# Tuning a minibinder against a bacterial PIN domain protein

The target is a bacterial PIN domain-containing protein.

Target sequence: MANDAARGTLVDSNVLIDLFTEDPTWCAWSFDRLAAAADRGPLLINHVIYAEVSVRFTRYEDLEEALGRDAFLRAELPWTAAFLAGKCFLGYRSRGGTKTSPLPDFFIGAHAAVMKLPLLTRDTARYRTYFPTVELITPES

Starting binder: SEERRIAREAVRIVRETDDPKERRRKIFLLAFRAMVIGPSRIFAINLLRENGMPELADKIEEKLRKTKEGRKILEEA

The predicted pose of the binder on its target:
């Protein structure tokens, strides 16, 4: 299924949102880290990341323009990652979590874990709790 | 070449986008794509600087100066 996706970097939605909204605190960080990751290999997003970013766009064409034709590879979520995300959600609920369906972070973290991808993100707490083996690229790195 | 495509798109955006905020945003996103897809960070830095985003361009240059590869890139400009 995804035998070579491990060469890239999975890009969390908050990194892209900060870039696309020109966040006054984080835009330059996102710009810099995305460029650095692109020097090492492909930038990867999946449907969950796409959906989260899409909230900031009115039209499909506007999001497609922002992403560009060649800047990102659109990776499929492996079925094993989807299963792991469900199991992490059960753990979340058993710890008193109040959400009634799996959170996007569980799918994103599971994708990174299963495919052994570094995950570029600004927001780390849930990933450290549920996916401790994932290499995180963060502002503290 | 991809640089030529990006340069043509920059001209198109300036020509066709009347709202200054929207024009600036489109150029910013184009500079990002140039940084990721395109052949050099210098092209992206110049695009930002020429279109009212000198502070971001300065930050990117500062980051480049911290590595020997980045200093080499800046020197070629």
């Amino acid at each position: 299924m995804a035998n070579d996706a491990a060469r890239g970097t999975l890009v969390d939605s908050n990194v892209l949102i900060d870039l696309f909204t020109e966040d006054p605190t984080w835009c330059a960080w996102s710009f810099d880290r995305l460029a650095a990751a692109a020097d090492r290999g492909p930038l990867l997003i999946n449907h969950v990341i796409y959906a989260e970013v899409s909230v900031r766009f009115t039209r499909y064409e506007d999001l497609e323009e922002a992403l560009g034709r060649d800047a990102f590879l659109r990776a499929e979520l492996p079925w094993t990652a989807a299963f792991l995300a469900g199991k992490c959600f059960l753990g979340y609920r058993s710890r008193g979590g109040t959400k009634t369906s799996p959170l996007p972070d569980f799918f994103i973290g599971a994708h990174a874990a299963v495919m052994k991808l570094p995950l570029l993100t600004r927001d780390t707490a849930r990933y450290r709790t549920y996916f401790p083996t994932v290499e995180l690229i963060t502002p503290e790195s | 070449s991809e640089e030529r495509r990006i340069a043509r798109e920059a001209v198109r955006i300036v020509r066709e986008t009347d709202d200054p905020k929207e024009r600036r945003r489109k150029i910013f996103l184009l500079a990002f794509r140039a940084m990721v897809i395109g052949p050099s960070r210098i092209f992206a830095i110049n695009l930002l600087r020429e279109n009212g985003m000198p502070e971001l361009a300065d930050k990117i240059e500062e980051k480049l100066r911290k590595t020997k590869e980045g200093r080499k890139i800046l020197e070629e400009a």

All structures and changes in binding described here are computed predictions, not measurements.

## Step 1

How would the binder substitutions Arg41Leu and Lys59Phe change engagement with the target? They are predicted to weaken it. In the parent sequence, the best design so far, helix 3's Arg41 forms a salt bridge with target Asp39 and a hydrogen bond to the target's Ala35 backbone, while helix 4's Lys59 rests on target Ala28. Leucine cannot make those polar bonds, but the variant has no reliable placement, and either substitution could be responsible.

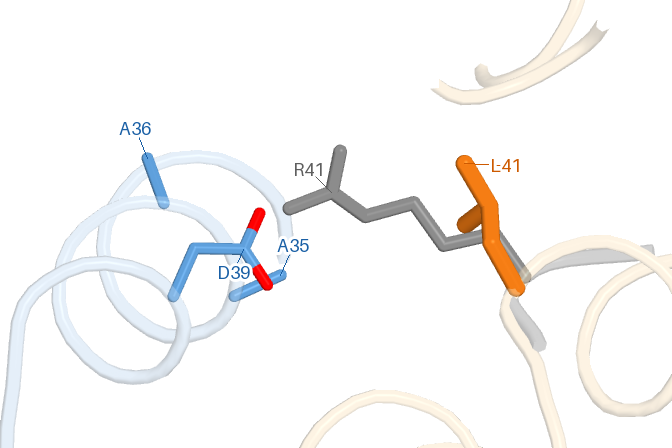
Arg41Leu, laid onto the parent's pose near target Ala35, Ala36 and Asp39, with the old side chain gray, the new one orange and target residues blue. These views use one predicted model apiece and draw its polar contacts as dashes; some don't hold up in repeat predictions, and the text doesn't count them.

## Step 2

Is it true that Phe28Arg with Phe32Lys would boost affinity? No, predicted affinity goes down. Both helix 2 rings lie against target Leu19 and Phe31, and the model cannot settle on a complex without them. Charged replacements probably suit this oily surface poorly.

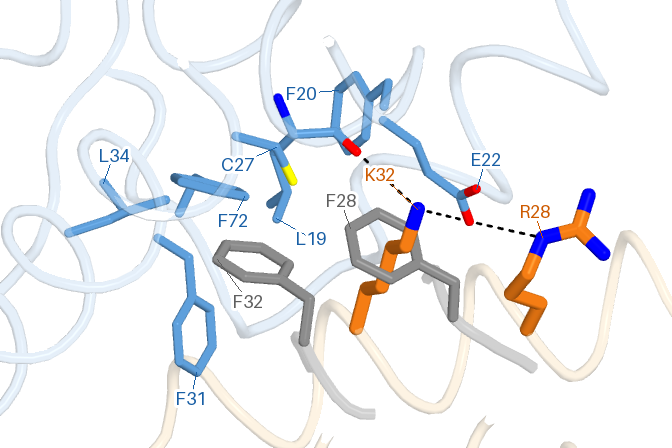
Phe28Arg and Phe32Lys near target Leu19, Phe31, Leu34 and Phe72.

## Step 3

Do Leu29Met and Val36Phe give better affinity than the parent sequence has? No, it is predicted to be poorer. On helix 2, Leu29 meets target Phe20 and Ala66, and Val36 meets target Ala38, Leu43 and Ala71. A ring may crowd the latter site, though the variant's position is too uncertain to tell.

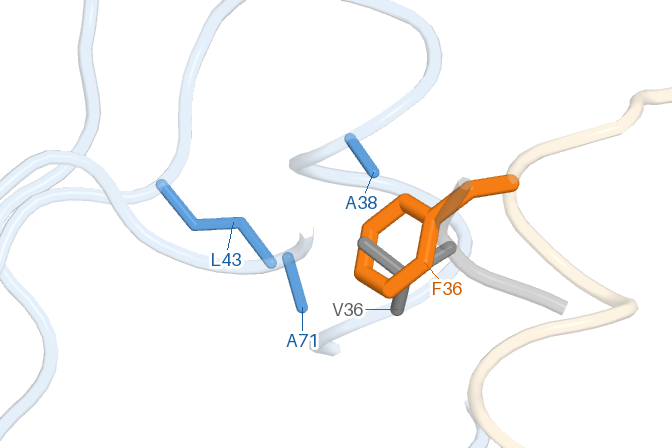
Val36Phe beside target Ala38, Leu43 and Ala71.

## Step 4

Is the Phe28Ile variant better, worse or a tie? It is predicted to be far better. Isoleucine keeps the contacts with target Leu19 and Glu22 and gives up target Cys27 and Phe31. The smaller side chain may let helix 2 settle differently: binder Ala31 now reaches target Phe31, binder Arg25 reaches target Phe57, and binder Arg33 hydrogen-bonds to the target's Glu65 backbone. This variant becomes the parent sequence.

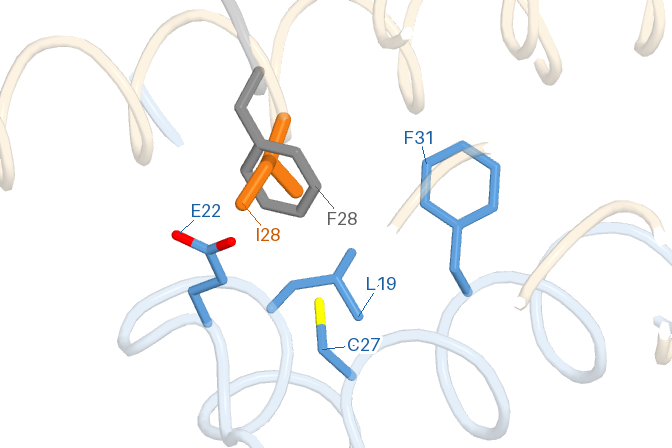
Phe28Ile among target Leu19, Glu22, Cys27 and Phe31.

## Step 5

What would Lys59Glu do to engagement? The prediction is that it weakens. Lysine only grazes target Pro24 and Ala28, whereas glutamate rests against Ala28. These contacts do not explain the decline.

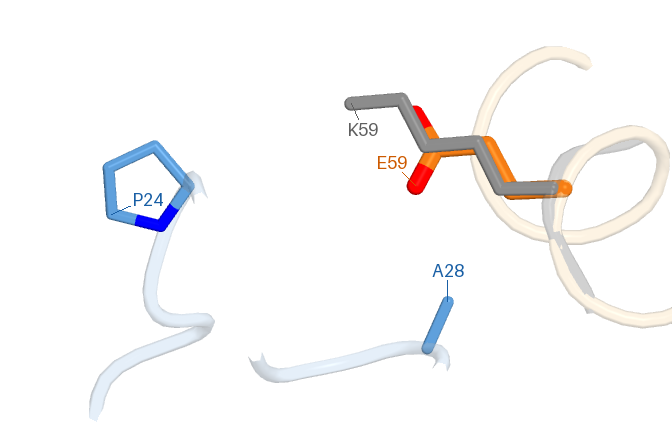
Lys59Glu near target Pro24 and Ala28.

## Step 6

Would Ile28Phe with Ile37Leu boost affinity? No, predicted affinity falls sharply. The ring regains target Cys27 and Phe31, but the contacts that binder Ala31 and Arg33 made in step 4 vanish. At the end of helix 2, Leu37 keeps target Asp70 and loses target Ala71. Step 4 makes the ring the likelier cause.

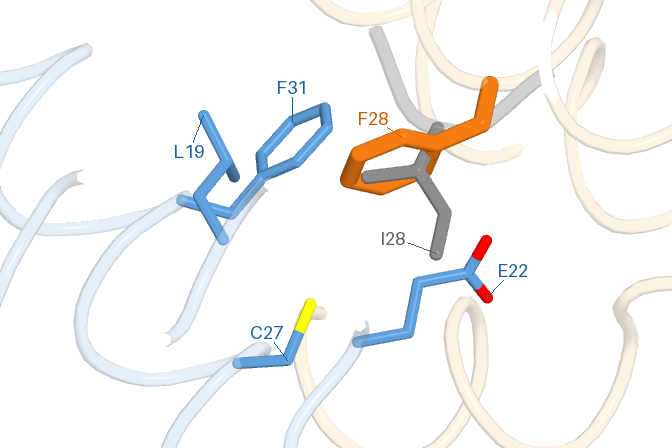
Ile28Phe among target Leu19, Glu22, Cys27 and Phe31.

## Step 7

Does Leu48Pro improve on the parent's affinity? No, the modelled affinity is much poorer. Leu48 leans on target Phe31 from helix 3, and proline holds no lasting contact. Proline also lacks the backbone hydrogen a helix needs, so distortion may explain why binder Arg41 lets go of target Ala35.

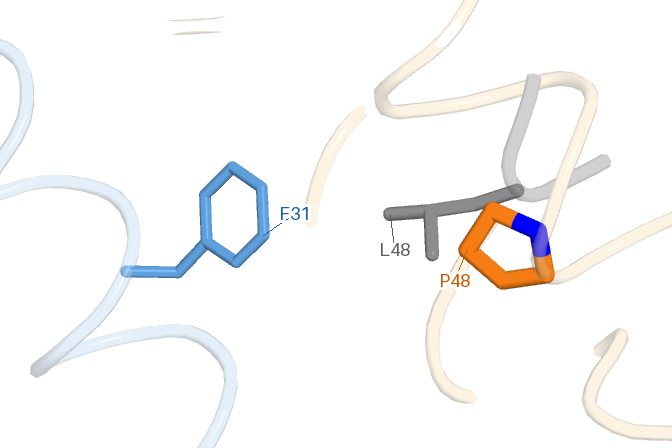
Leu48Pro beside target Phe31.

## Step 8

Is Pro39Leu with Lys59Glu better, worse or a tie? It is far better in the prediction, and both substitutions enter the parent sequence. Binder position 39, in a loop, has no steady contact before or after, and Glu59 just brushes target Ala28. Binder Arg33 gains target Ala71, while binder Ile37 leaves target Asp70.

Lys59Glu alone fared worse in step 5, so Pro39Leu makes the difference, at least alongside Glu59. The contacts give no clear reason, but removing proline may free the loop between helices 2 and 3.

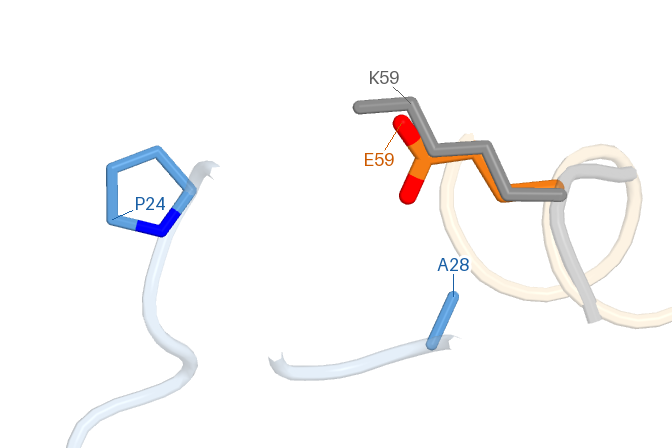
Lys59Glu near target Pro24 and Ala28.

## Step 9

How would Met53Leu change engagement? It leaves predicted engagement about the same. Either hydrophobic side chain only skims target Glu22 from this binder loop, so the parent sequence stays.

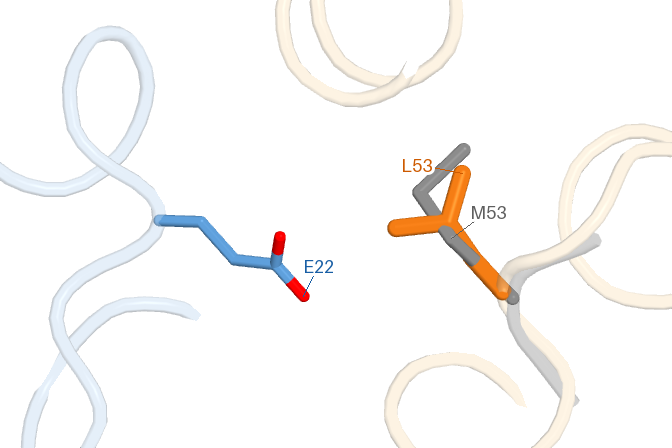
Met53Leu near target Glu22.

## Step 10

Is it true that Pro54Glu would raise affinity? No, computed affinity stays roughly level. Neither residue, at the start of helix 4, keeps in touch with the target.

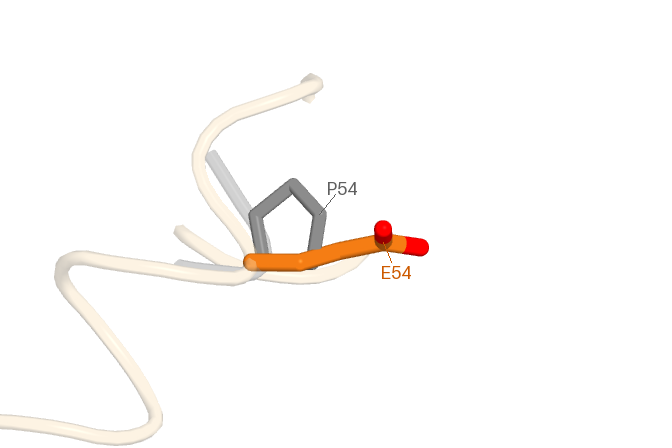
Pro54Glu, with no target residue close enough to draw.

## Step 11

Do Ile37Leu and Glu61Leu give better affinity than the parent has? No, it is predicted to be about equal. Leu37 gains a faint touch on target Asp70, and position 61, on helix 4, stays clear of the target. Binder Arg33 loses target Ala66 and Ala71, while binder Lys63 picks up target Asp32. Neither substitution is kept.

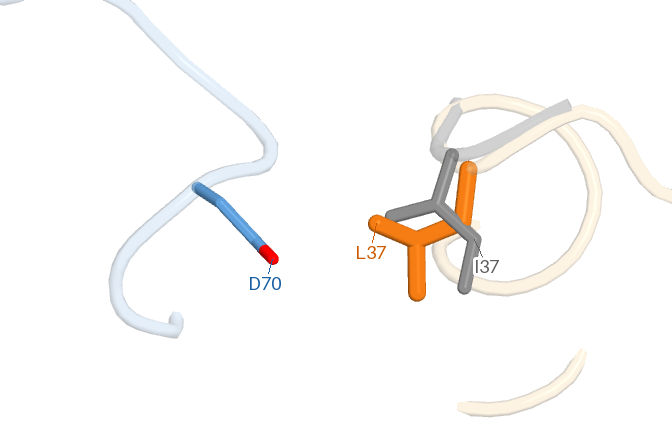
Ile37Leu near target Asp70.

## Step 12

Is Glu61Leu alone better, worse or a tie? The prediction is a near tie. The new leucine finds no target surface to cover, and binder Arg33 slips off target Ala71 at no evident cost.

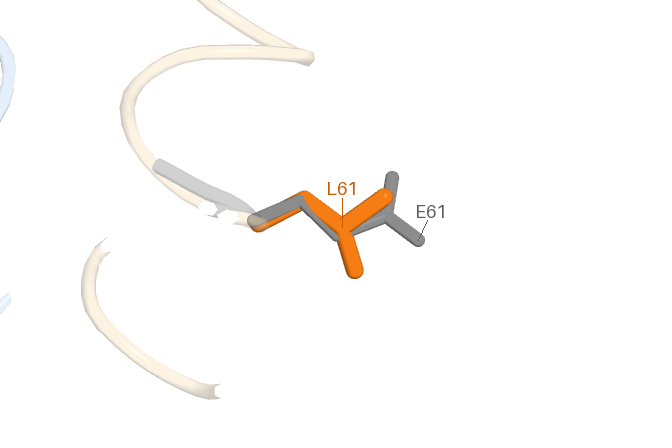
Glu61Leu, with no target residue within drawing range.

## Step 13

How would Arg33Leu and Leu56His affect engagement? They are predicted to weaken it greatly, leaving no dependable complex. Leucine cannot make Arg33's hydrogen bond to the target's Ala66 backbone, and histidine is more polar than Leu56, which covers target Cys27 and Ala28 from helix 4. That bond was lost harmlessly in step 11, which casts suspicion on position 56 without isolating it.

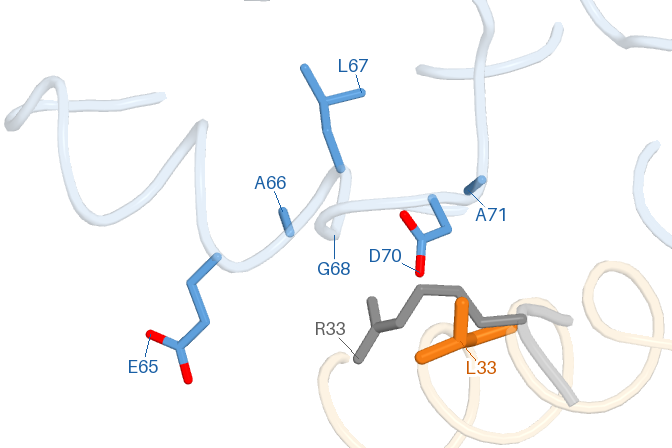
Arg33Leu near target Glu65, Ala66, Asp70 and Ala71.

## Step 14

Would Ile37Leu with Met53Leu boost affinity? No, predicted affinity hardly moves. Leu37 grazes target Asp70, and Leu53 grazes target Glu22 as methionine did. Binder Arg25 and Arg33 shed contacts, which suggests those contacts are dispensable. The parent sequence stays.

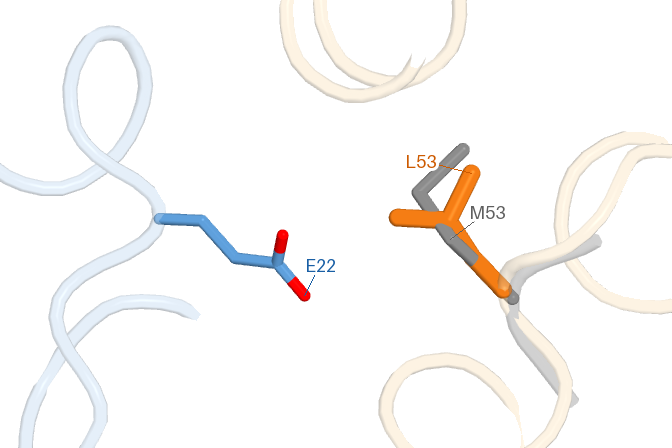
Met53Leu near target Glu22.

## Step 15

Do Ile28Lys and Glu59Lys improve on the parent's affinity? No, it is expected to be far poorer. Ile28 now touches target Leu19, Glu22 and Phe31. Lysine loses the last two and hydrogen-bonds to the target's backbone at Leu19 and Thr21, while Lys59 bonds to it at Pro24. The new bonds may not repay the cost of partly burying a charge at position 28, though the two effects are not separated.

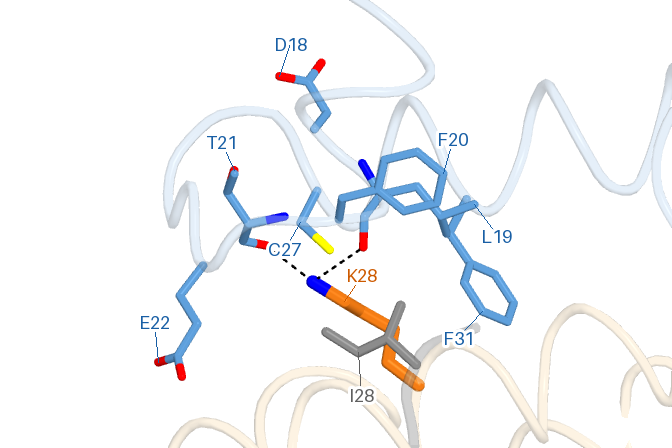
Ile28Lys among target Leu19, Thr21, Glu22, Cys27 and Phe31.

## Step 16

Is Leu29Glu better, worse or a tie? It is predicted to be worse. Glutamate keeps target Phe20 and Ala66 but loses target Leu19, and binder Ile28 and Phe32 both come away from target Phe31. A carboxylate probably fits this nonpolar patch badly. Binder Glu9 also ends up near target Glu65, where like charges may repel.

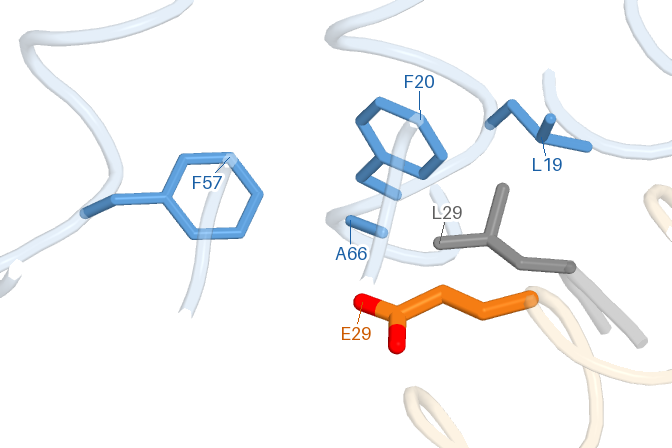
Leu29Glu among target Leu19, Phe20, Phe57 and Ala66.

## Step 17

What would Phe32Lys and Leu56Ser do to engagement? In the prediction it weakens severely, and the binder finds no convincing position. Phe32 fills a pocket of target Leu19, Phe31, Leu34, Leu43 and Phe72, and Leu56 covers target Cys27 and Ala28. Both substitutions remove hydrophobic surface, so either or both could be to blame.

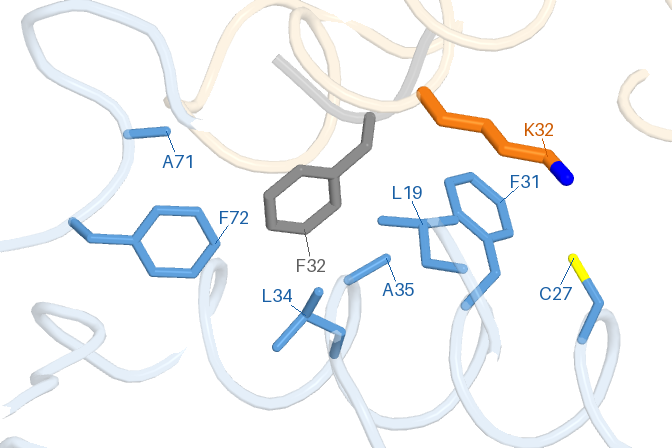
Phe32Lys near target Leu19, Phe31, Leu34 and Phe72.

## Step 18

Is it true that Phe32Lys with Glu59Lys would boost affinity? No, predicted affinity drops steeply, again without a trustworthy complex. Glu59 makes only a glancing contact with target Ala28, so putting a charge in Phe32's pocket is the likelier cause. Lys32 is never tried alone, but every variant carrying it fares worse.

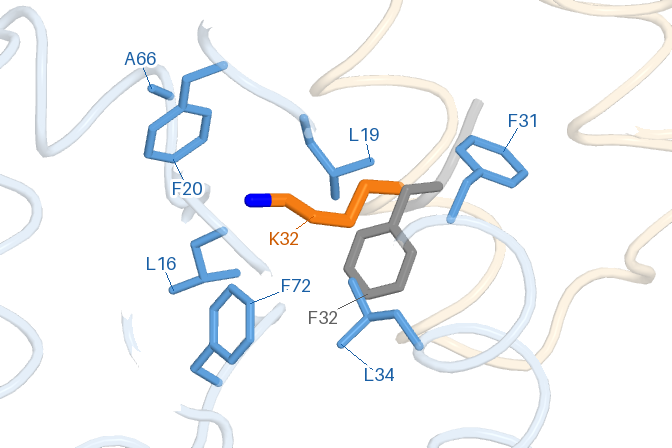
Phe32Lys near target Leu19, Phe20, Phe31, Leu34 and Phe72.

## Step 19

Does Ile28Tyr give better affinity than the parent has? No, the computed affinity is much poorer. Tyrosine keeps isoleucine's partners, adds target Cys27 and hydrogen-bonds to the target's Leu19 backbone. However, binder Arg25 loses target Phe20 and Phe57, and binder Leu29 loses target Leu19. Like phenylalanine, this ring seems to gain contacts at its neighbors' expense.

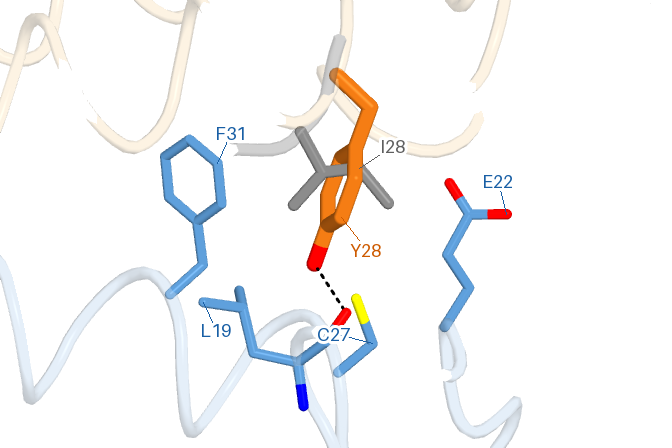
Ile28Tyr among target Leu19, Glu22, Cys27 and Phe31.

## What this target wants

The best design is the one from step 8, carrying Phe28Ile, Pro39Leu and Lys59Glu. It is predicted to bind far better than the starting binder, and its interface is modelled with confidence.

Final binder: SEERRIAREAVRIVRETDDPKERRRKIILLAFRAMVIGLSRIFAINLLRENGMPELADEIEEKLRKTKEGRKILEEA

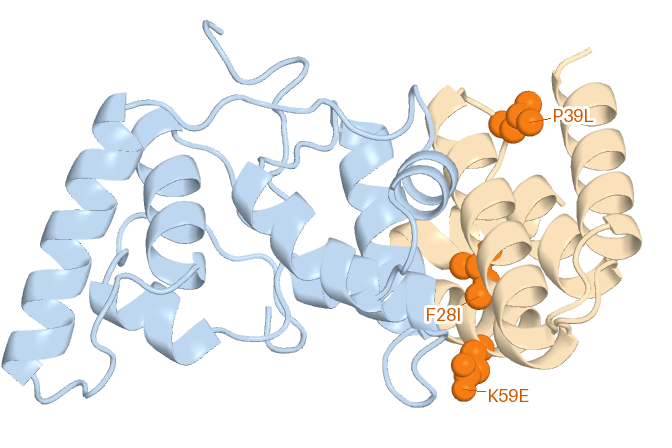
The final complex, with the target pale blue, the binder pale orange and the side chains that differ from the start as orange spheres.

The predictions favor a hydrophobic face on helix 2 that covers target Leu19, Phe20 and Phe31. Binder position 28 does best with compact isoleucine, position 29 with leucine, and position 32 with phenylalanine reaching toward target Phe72. Binder Leu48 and Leu56 extend this face from helices 3 and 4, though Leu56 is only ever changed alongside another residue.

Around that core, the final model pairs binder Arg24 with target Glu22, binder Lys26 with target Glu65, and binder Arg41 with target Asp32 and Asp39, although no step isolates these salt bridges. Away from the contact surface, the predictions favor leucine over proline at binder position 39, tested only with Glu59. The substitutions tried at binder positions 53, 54 and 61 matter little, as does leucine at 37 in the final background.

The predictions argue against aromatic rings at binder position 28, charges at 28, 29 or 32, and proline at 48, even where a replacement brings new contacts or hydrogen bonds.